Mutations in a nanobody designed against an Acidilobus Alba-like protein

The target is the DNA/RNA-binding protein Alba-like domain-containing protein from Acidilobus.

Target sequence: MESRSRINVTSSSSAEDYALQAILEFNKGFKQVELYADSDDACKLVDVYLIMKQRMGEALRVVSADVGSSRPRGRNAGYLSIIIERLA

Starting nanobody, numbered sequentially along the chain: QLQLVESGGGLVQAGGSMRLSCAASRNVYGYIMGWHRQAPGKQRELVAKILERVTDYADSVKGRFTISRDNTKNTVYLQMNSLKVEDTAVYYCAAEDVATMPEYWGQGTQVTVSS

A model of the two together, with the target as the first chain:
Amino acid sequence: MESRSRINVTSSSSAEDYALQAILEFNKGFKQVELYADSDDACKLVDVYLIMKQRMGEALRVVSADVGSSRPRGRNAGYLSIIIERLA
Amino acid sequence: QLQLVESGGGLVQAGGSMRLSCAASRNVYGYIMGWHRQAPGKQRELVAKILERVTDYADSVKGRFTISRDNTKNTVYLQMNSLKVEDTAVYYCAAEDVATMPEYWGQGTQVTVSS
């Protein structure tokens, strides 16, 4: 089974801190990292990815990106998920 | 190239403290810096890692060891408290460039904890 770590991006930390955390997950040996956010934090999740891309350059590949609906609760019913992996 | 030089090792009694230093020959901002150790007859194991302000530790050293850095001196530290005989090992400093992923290693410093 492919080793994957999931990071839930929320308001509790900065996009830069989440990006550093994700880079460390690769260094610890996870082959893939899933960045996940509900729609309230979707812009921050994109910022996390962009910071990781700036730092890792061509060593970073997007495996998939997914958007969808979650269960209704208030106005926030969506999510964004980006699965990335480190090449070489 | 990047050179890493460890210092601060030596002999210490169990329960004591010691601080290791790893001086880098140039700026290592954005590098994953880490300490590994290898005891006689054992495989090298991760001790601690730091990327900017985010850290991670091996379970065996959590609460006793602290990794830190001084970016103005291009130096990474490992503060080791409550040392045990099983902490005896050669300690190596390592650096990984997150973009190009080459690993750089120091020559190691011996830490010996006596009972």
């Amino acid at each position: 089974m492919e080793s994957r770590s999931r990071i839930n991006v929320t308001s509790s930390s900065s996009a830069e801190d989440y990006a550093l955390q994700a880079i460390l997950e690769f260094n610890k040996g996870f082959k893939q990292v899933e960045l996940y956010a509900d729609s309230d934090d979707a812009c921050k999740l994109v910022d996390v990815y962009l910071i990781m891309k700036q730092r890792m350059g061509e060593a970073l590949r997007v495996v998939s990106a997914d958007v969808g609906s979650s269960r209704p609760r208030g106005r926030n019913a969506g999510y964004l998920s980006i699965i990335i992996e480190r090449l070489a | 190239q990047l050179q890493l030089v460890e210092s601060g090792g030596g002999l210490v009694q169990a329960g004591g403290s010691m601080r290791l230093s790893c001086a880098a020959s140039r700026n290592v901002y954005g590098y994953i810096m880490g300490w590994h150790r290898q005891a006689p007859g054992k495989q090298r194991e991760l001790v601690a890692k730091i990327l900017e302000r985010v850290t991670d530790y091996a379970d065996s050293v959590k609460g006793r060891f602290t990794i830190s850095r001084d970016n103005t001196k291009n130096t990474v530290y490992l503060q080791m408290n409550s040392l045990k005989v099983e902490d005896t090992a050669v300690y190596y400093c390592a650096a990984e460039d997150v973009a190009t992923m080459p690993e750089y290693w120091g020559q190691g410093t011996q830490v010996t904890v006596s009972s």

Every structure and outcome here is computed, and no binding has been measured.

What happens when the binder takes K49R, D56K and V98I together?

Prediction: Predicted affinity decreases sharply, and the starting design remains the parent. In the parent, Lys49 hydrogen-bonds to target Asn27, Asp56 forms a salt bridge with target Lys28, and Val98 rests against target Ile23 and Arg55. The variant cannot be placed reliably on the target. D56K would put two positive charges side by side, a plausible cause, though the two conservative mutations may contribute.

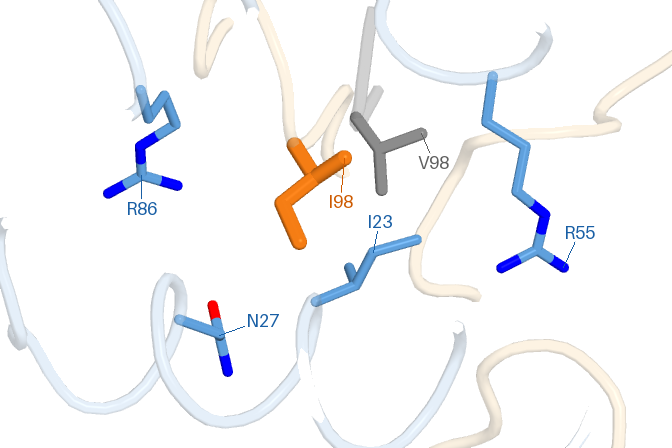
V98I near target Ile23 and Arg55, with the old side chain gray, the new one orange and the target's residues blue. Throughout, dashed lines are the polar contacts of just the one model drawn; some don't hold up in repeat predictions, and the text doesn't count them.

How does the binder fare with two tyrosines, I32Y and V54Y?

Prediction: There is a large decrease in predicted affinity. The parent's Ile32 lies against target Leu24 and Asn27, and its Val54 against target Leu20 and Leu24. No dependable complex emerges for the variant. Compact aliphatic side chains suit a leucine-rich helix face, and the rings may be too bulky here.

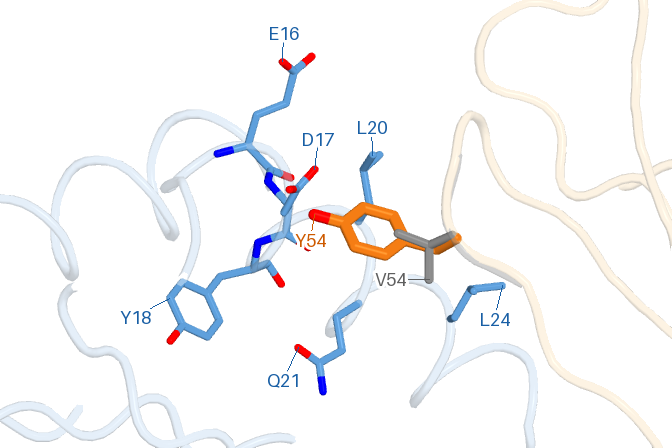
V54Y, overlaid on the parent's pose, near target Leu20, Gln21 and Leu24.

What follows from changing charges with E52R, R53M and M101D?

Prediction: Predicted affinity decreases steeply, and the binding geometry becomes uncertain. In the parent, Glu52 pairs with target Arg55, Arg53 pairs with target Glu16 and Asp17, and Met101 touches target Ala59, Arg86 and Ala88. The mutations reverse one paired charge, remove another and bring a carboxylate to a partly nonpolar patch. Any of these could be costly.

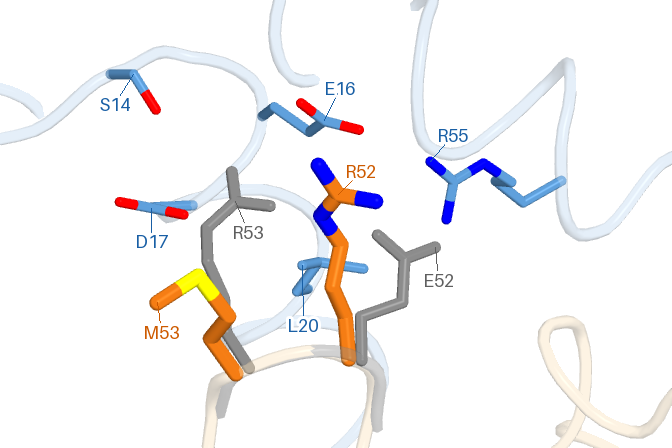
E52R and R53M, overlaid on the parent's pose, near target Glu16, Asp17 and Arg55.

Suppose the binder carries I32Q and A99I: which way does it go?

Prediction: The variant shows a large decrease in predicted affinity and has no trustworthy bound structure. Glutamine would put a polar amide where binder Ile32 meets target Leu24, while isoleucine adds bulk where binder Ala99 meets target Met56. Either lost hydrophobic contact or crowding could be responsible.

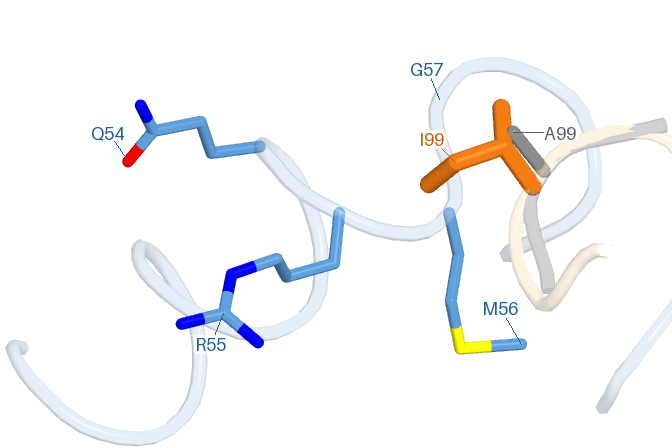
A99I, overlaid on the parent's pose, near target Arg55 and Met56.

What about Y29E with A99V?

Prediction: Predicted affinity is essentially unchanged, so the parent stays. Binder position 29 makes no consistent target contact with either side chain, and valine at 99 touches target Met56 as alanine does. Elsewhere, binder Glu96 loses its salt bridge to target Arg86, and binder Met101 loses contact with target Arg86 and Ala88. The contacts do not explain why these losses cost so little.

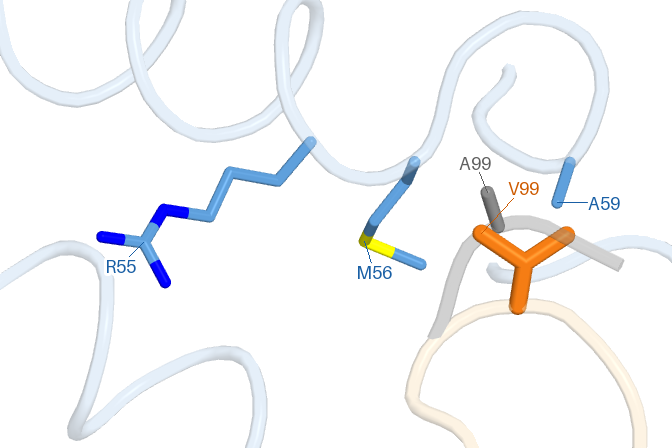
A99V beside target Arg55, Met56 and Ala59.

What do V98Y and P102A do in the binder's CDR3 loop?

Prediction: Predicted affinity increases, and this variant becomes the parent. Binder Tyr98 keeps valine's contacts with target Ile23 and Arg55, reaches target Met56 and adds a hydrogen bond to Arg55. A ring with a hydroxyl suits such a mix of nonpolar and polar neighbors. Binder Leu51 and Val54 meanwhile lose contact with target Leu24. Since binder position 102 has no lasting contact before or after, tyrosine is the likelier contributor, but removing proline could also change the loop.

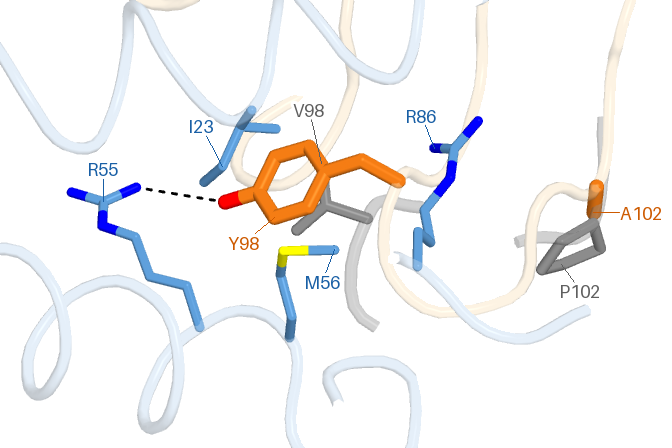
V98Y and P102A, with target Ile23, Arg55, Met56 and Arg86.

How does this parent respond to E96N and A99V?

Prediction: The pair increases predicted affinity, and both mutations are carried forward. Binder Asn96 keeps the hydrogen bond to target Asn27 but gives up the salt bridge to target Arg86. Binder Val99 only grazes target Arg55, Met56 and Ala59, whereas alanine sits against Met56. Binder Leu51 and Val54 regain target Leu24, Val54 also reaches target Asp17, and binder Tyr98 loses its packing against Arg55. The mutated sites alone do not explain the gain, which may reflect a small shift of the whole binder.

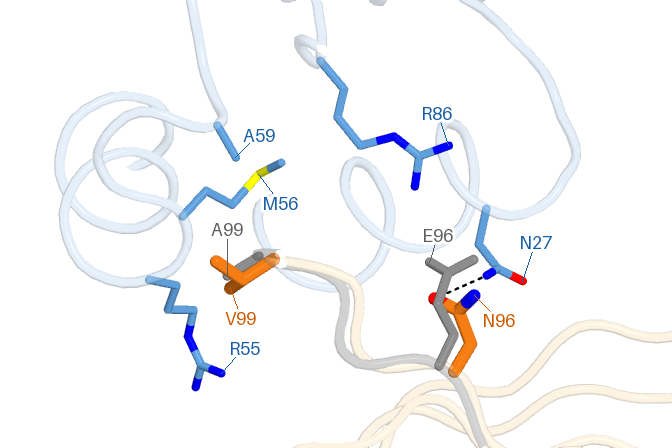
A99V and E96N, with target Asn27, Arg55, Met56 and Arg86.

Where do V28T, I32V and N96E take the binder?

Prediction: Predicted affinity increases, and all three enter the parent. Binder Glu96 recovers the salt bridge to target Arg86 and now packs against target Asn27 as well as hydrogen-bonding to it. Binder Val32 keeps isoleucine's contacts with target Leu24 and Asn27, while position 28 has no regular partner on the target. The restored charge pair is an appealing explanation, but the previous variant improves while losing it, so its share is uncertain.

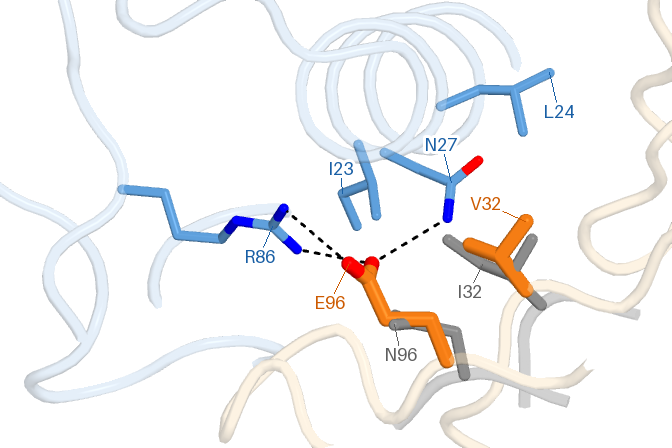
I32V and N96E, with target Leu24, Asn27 and Arg86.

What is the effect of L51Y, V54Y and Y98H?

Prediction: Predicted affinity decreases greatly, with no reliable placement of the binder. The parent's Leu51 nestles among target Leu20, Ile23 and Leu24, and its Val54 meets target Leu20, Gln21 and Leu24. Two tyrosines may overfill this area. Histidine, being shorter and more polar, may also fail to reproduce binder Tyr98's packing and its hydrogen bond to target Arg55.

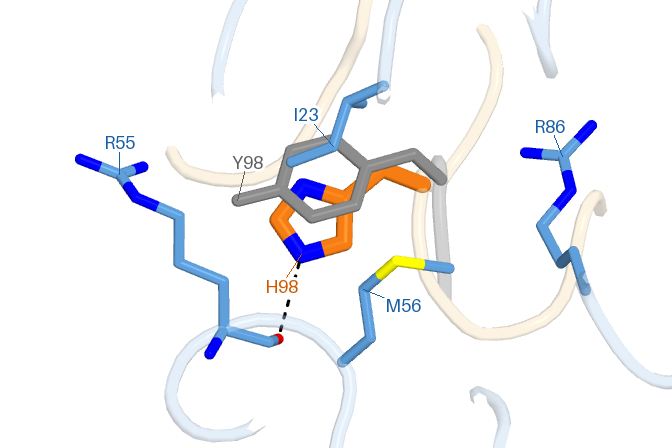
Y98H among target Ile23, Arg55, Met56 and Arg86.

How do the neighboring mutations Y98P and V99A play out?

Prediction: They decrease predicted affinity. Binder Tyr98 touches target Ile23 and Met56 and hydrogen-bonds to target Arg55, with a backbone hydrogen bond to target Arg86 as well. Proline, which has neither a hydroxyl nor a backbone NH, retains only the Ile23 contact. Binder Ala99 settles against target Met56, apparently without making up the loss.

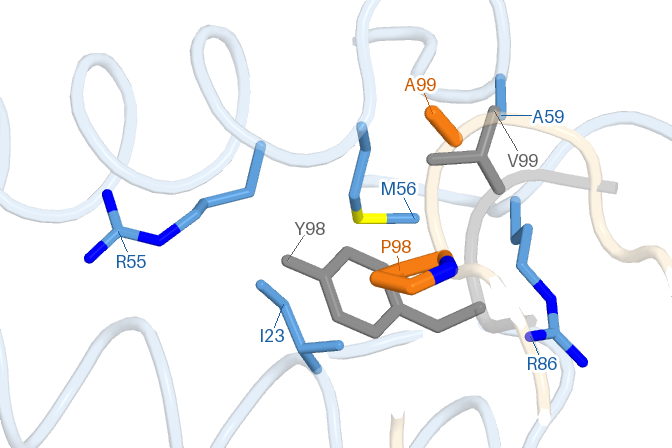
Y98P and V99A, with target Ile23, Arg55, Met56 and Arg86.

And if the mutations are Y29F and L51E?

Prediction: A steep decrease in predicted affinity follows, and the modelled complex is too uncertain to interpret. The parent's Tyr29 only brushes target Arg55, so losing its hydroxyl seems the smaller change. L51E would press a charge against the nonpolar target Leu20, Ile23 and Leu24. That makes it the stronger suspect, although it is not tested alone.

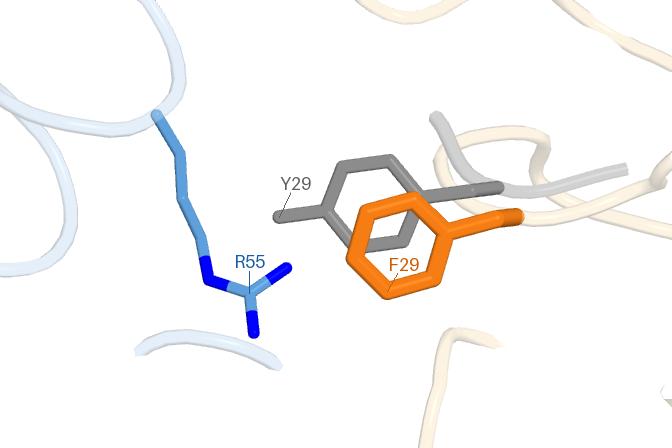
Y29F, overlaid on the parent's pose, near target Arg55.

What comes of combining E52K, V99G and M101W?

Prediction: Predicted affinity decreases sharply. Binder Lys52 pairs with target Glu16, but now faces a like charge in target Arg55, glutamate's former partner. Binder Gly99, like valine, only skims the target. Binder Trp101 adds contacts with target Phe26, Met56 and Ala59 and a hydrogen bond to the backbone of target Leu87. However, binder Arg53 loses its packing against target Glu16 and Leu20, and binder Val54 loses target Gln21. Disturbing CDR2 may outweigh tryptophan's extra contacts.

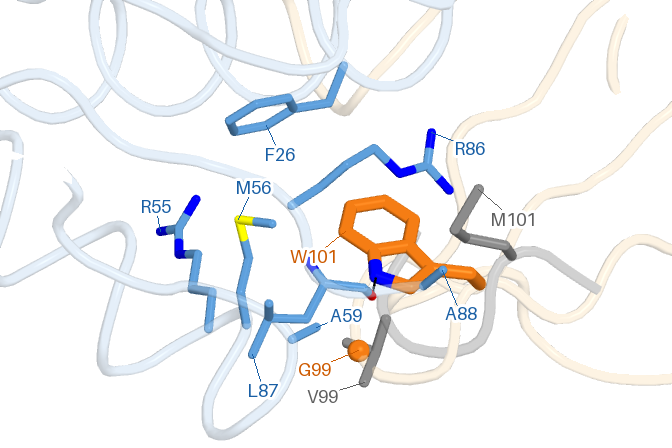
M101W and V99G, with target Phe26, Met56, Ala59 and Leu87.

Which way do R53S, Y98V and V99A move the binder?

Prediction: The result is a decrease in predicted affinity. Binder Ser53 offers a hydrogen bond to target Asp17 in place of arginine's packing and its salt bridges to target Glu16 and Asp17. Binder Val98 touches target Ile23, Arg55 and Met56 but lacks tyrosine's hydrogen bonds, while binder Ala99 again rests on Met56. The lost polar contacts at either 53 or 98 could account for the decline.

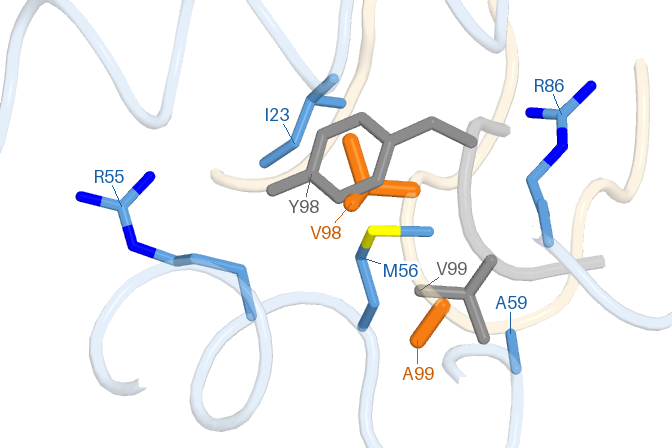
Y98V and V99A, with target Ile23, Arg55 and Met56.

What happens with V54K, T55L and E96N?

Prediction: Predicted affinity decreases greatly, and no clear binding orientation emerges. Lysine would bring a charge to where binder Val54 meets target Leu20 and Leu24, and leucine replaces binder Thr55, which hardly reaches Leu24. E96N removes the partner of target Arg86, but it appears in an earlier improved variant, so suspicion falls more on the CDR2 mutations.

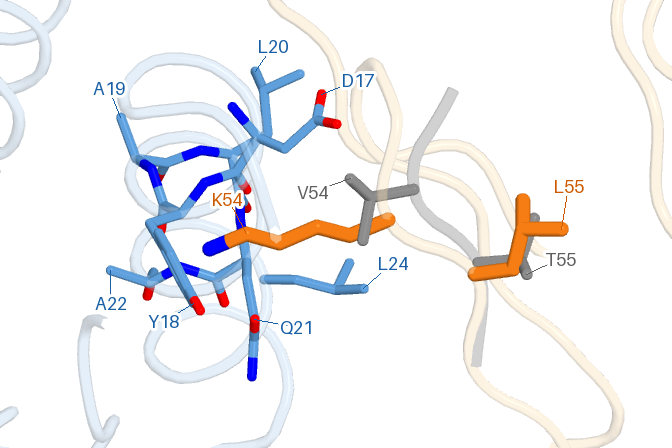
V54K and T55L, overlaid on the parent's pose, near target Leu20, Gln21 and Leu24.

How does CDR2 respond to three aromatic residues, E52Y, R53W and V54W?

Prediction: There is a large decrease in predicted affinity. All three rings touch target Leu20, and binder Trp53 hydrogen-bonds to target Asp17, but the salt bridges to target Glu16, Asp17 and Arg55 disappear. Binder Trp54 misses target Leu24, and binder Tyr98 loses its hydrogen bond to Arg55. The added bulk seems a poor substitute for these interactions.

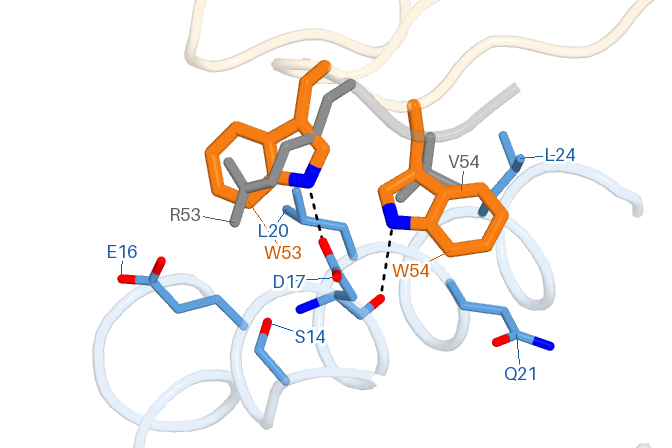
R53W and V54W, with target Glu16, Asp17, Leu20 and Leu24.

What about R53Y with V54I?

Prediction: Predicted affinity stays about level, and the parent is kept. Binder Tyr53 retains arginine's packing against target Glu16, Asp17 and Leu20, exchanging the salt bridges for a hydrogen bond to Asp17. Binder Ile54 holds target Leu20 and Leu24 and trades target Gln21 for Asp17. A charge at binder position 53 therefore seems dispensable, at least alongside isoleucine and with the packing preserved.

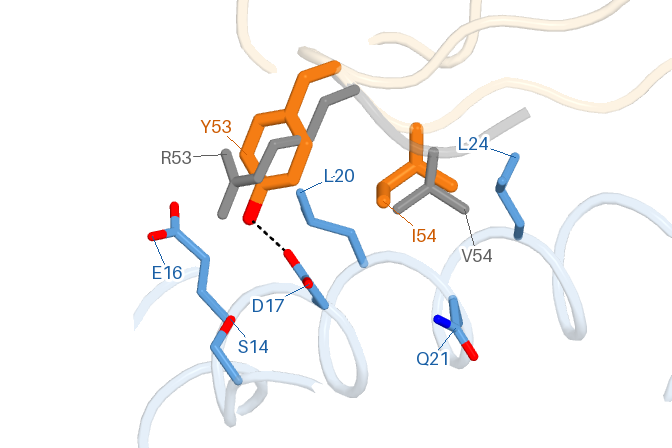
R53Y and V54I, with target Glu16, Asp17, Leu20 and Leu24.

The best design overall carries V28T, I32V, V98Y, A99V and P102A, and its predicted affinity is far higher than the starting nanobody's.

Final sequence: QLQLVESGGGLVQAGGSMRLSCAASRNTYGYVMGWHRQAPGKQRELVAKILERVTDYADSVKGRFTISRDNTKNTVYLQMNSLKVEDTAVYYCAAEDYVTMAEYWGQGTQVTVSS

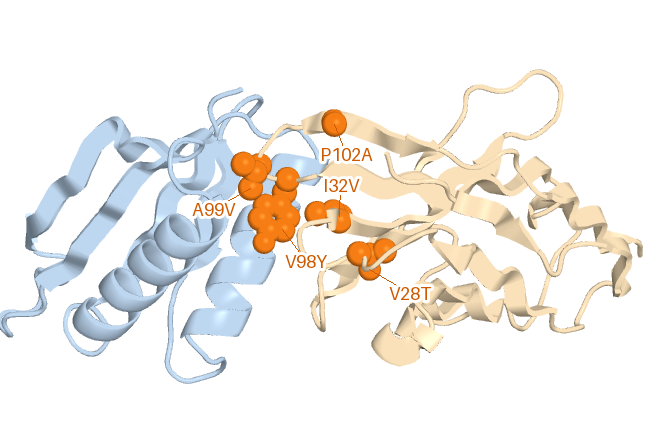
The final complex, with the target pale blue, the binder pale orange and side chains that differ from the start as orange spheres.

What, then, does this target want from a binder? The predictions favor aliphatic side chains at binder positions 32, 51 and 54, covering the target helix at Leu20, Ile23 and Leu24. They favor tyrosine at binder position 98, where it can both pack and hydrogen-bond, with alanine or valine at 99 and methionine at 101. Around this core, the best model pairs binder Lys49 with target Asn27, binder Glu52 with target Arg55, binder Asp56 with target Lys28 and binder Glu96 with target Asn27 and Arg86. Binder position 53 appears to suit a large side chain that packs while making a polar contact with target Asp17.

The predictions disfavor rings or charges in the aliphatic core, reversed charges at binder positions 52 and 56, and smaller replacements for binder Tyr98. Because every variant combines mutations, each of these preferences remains an inference.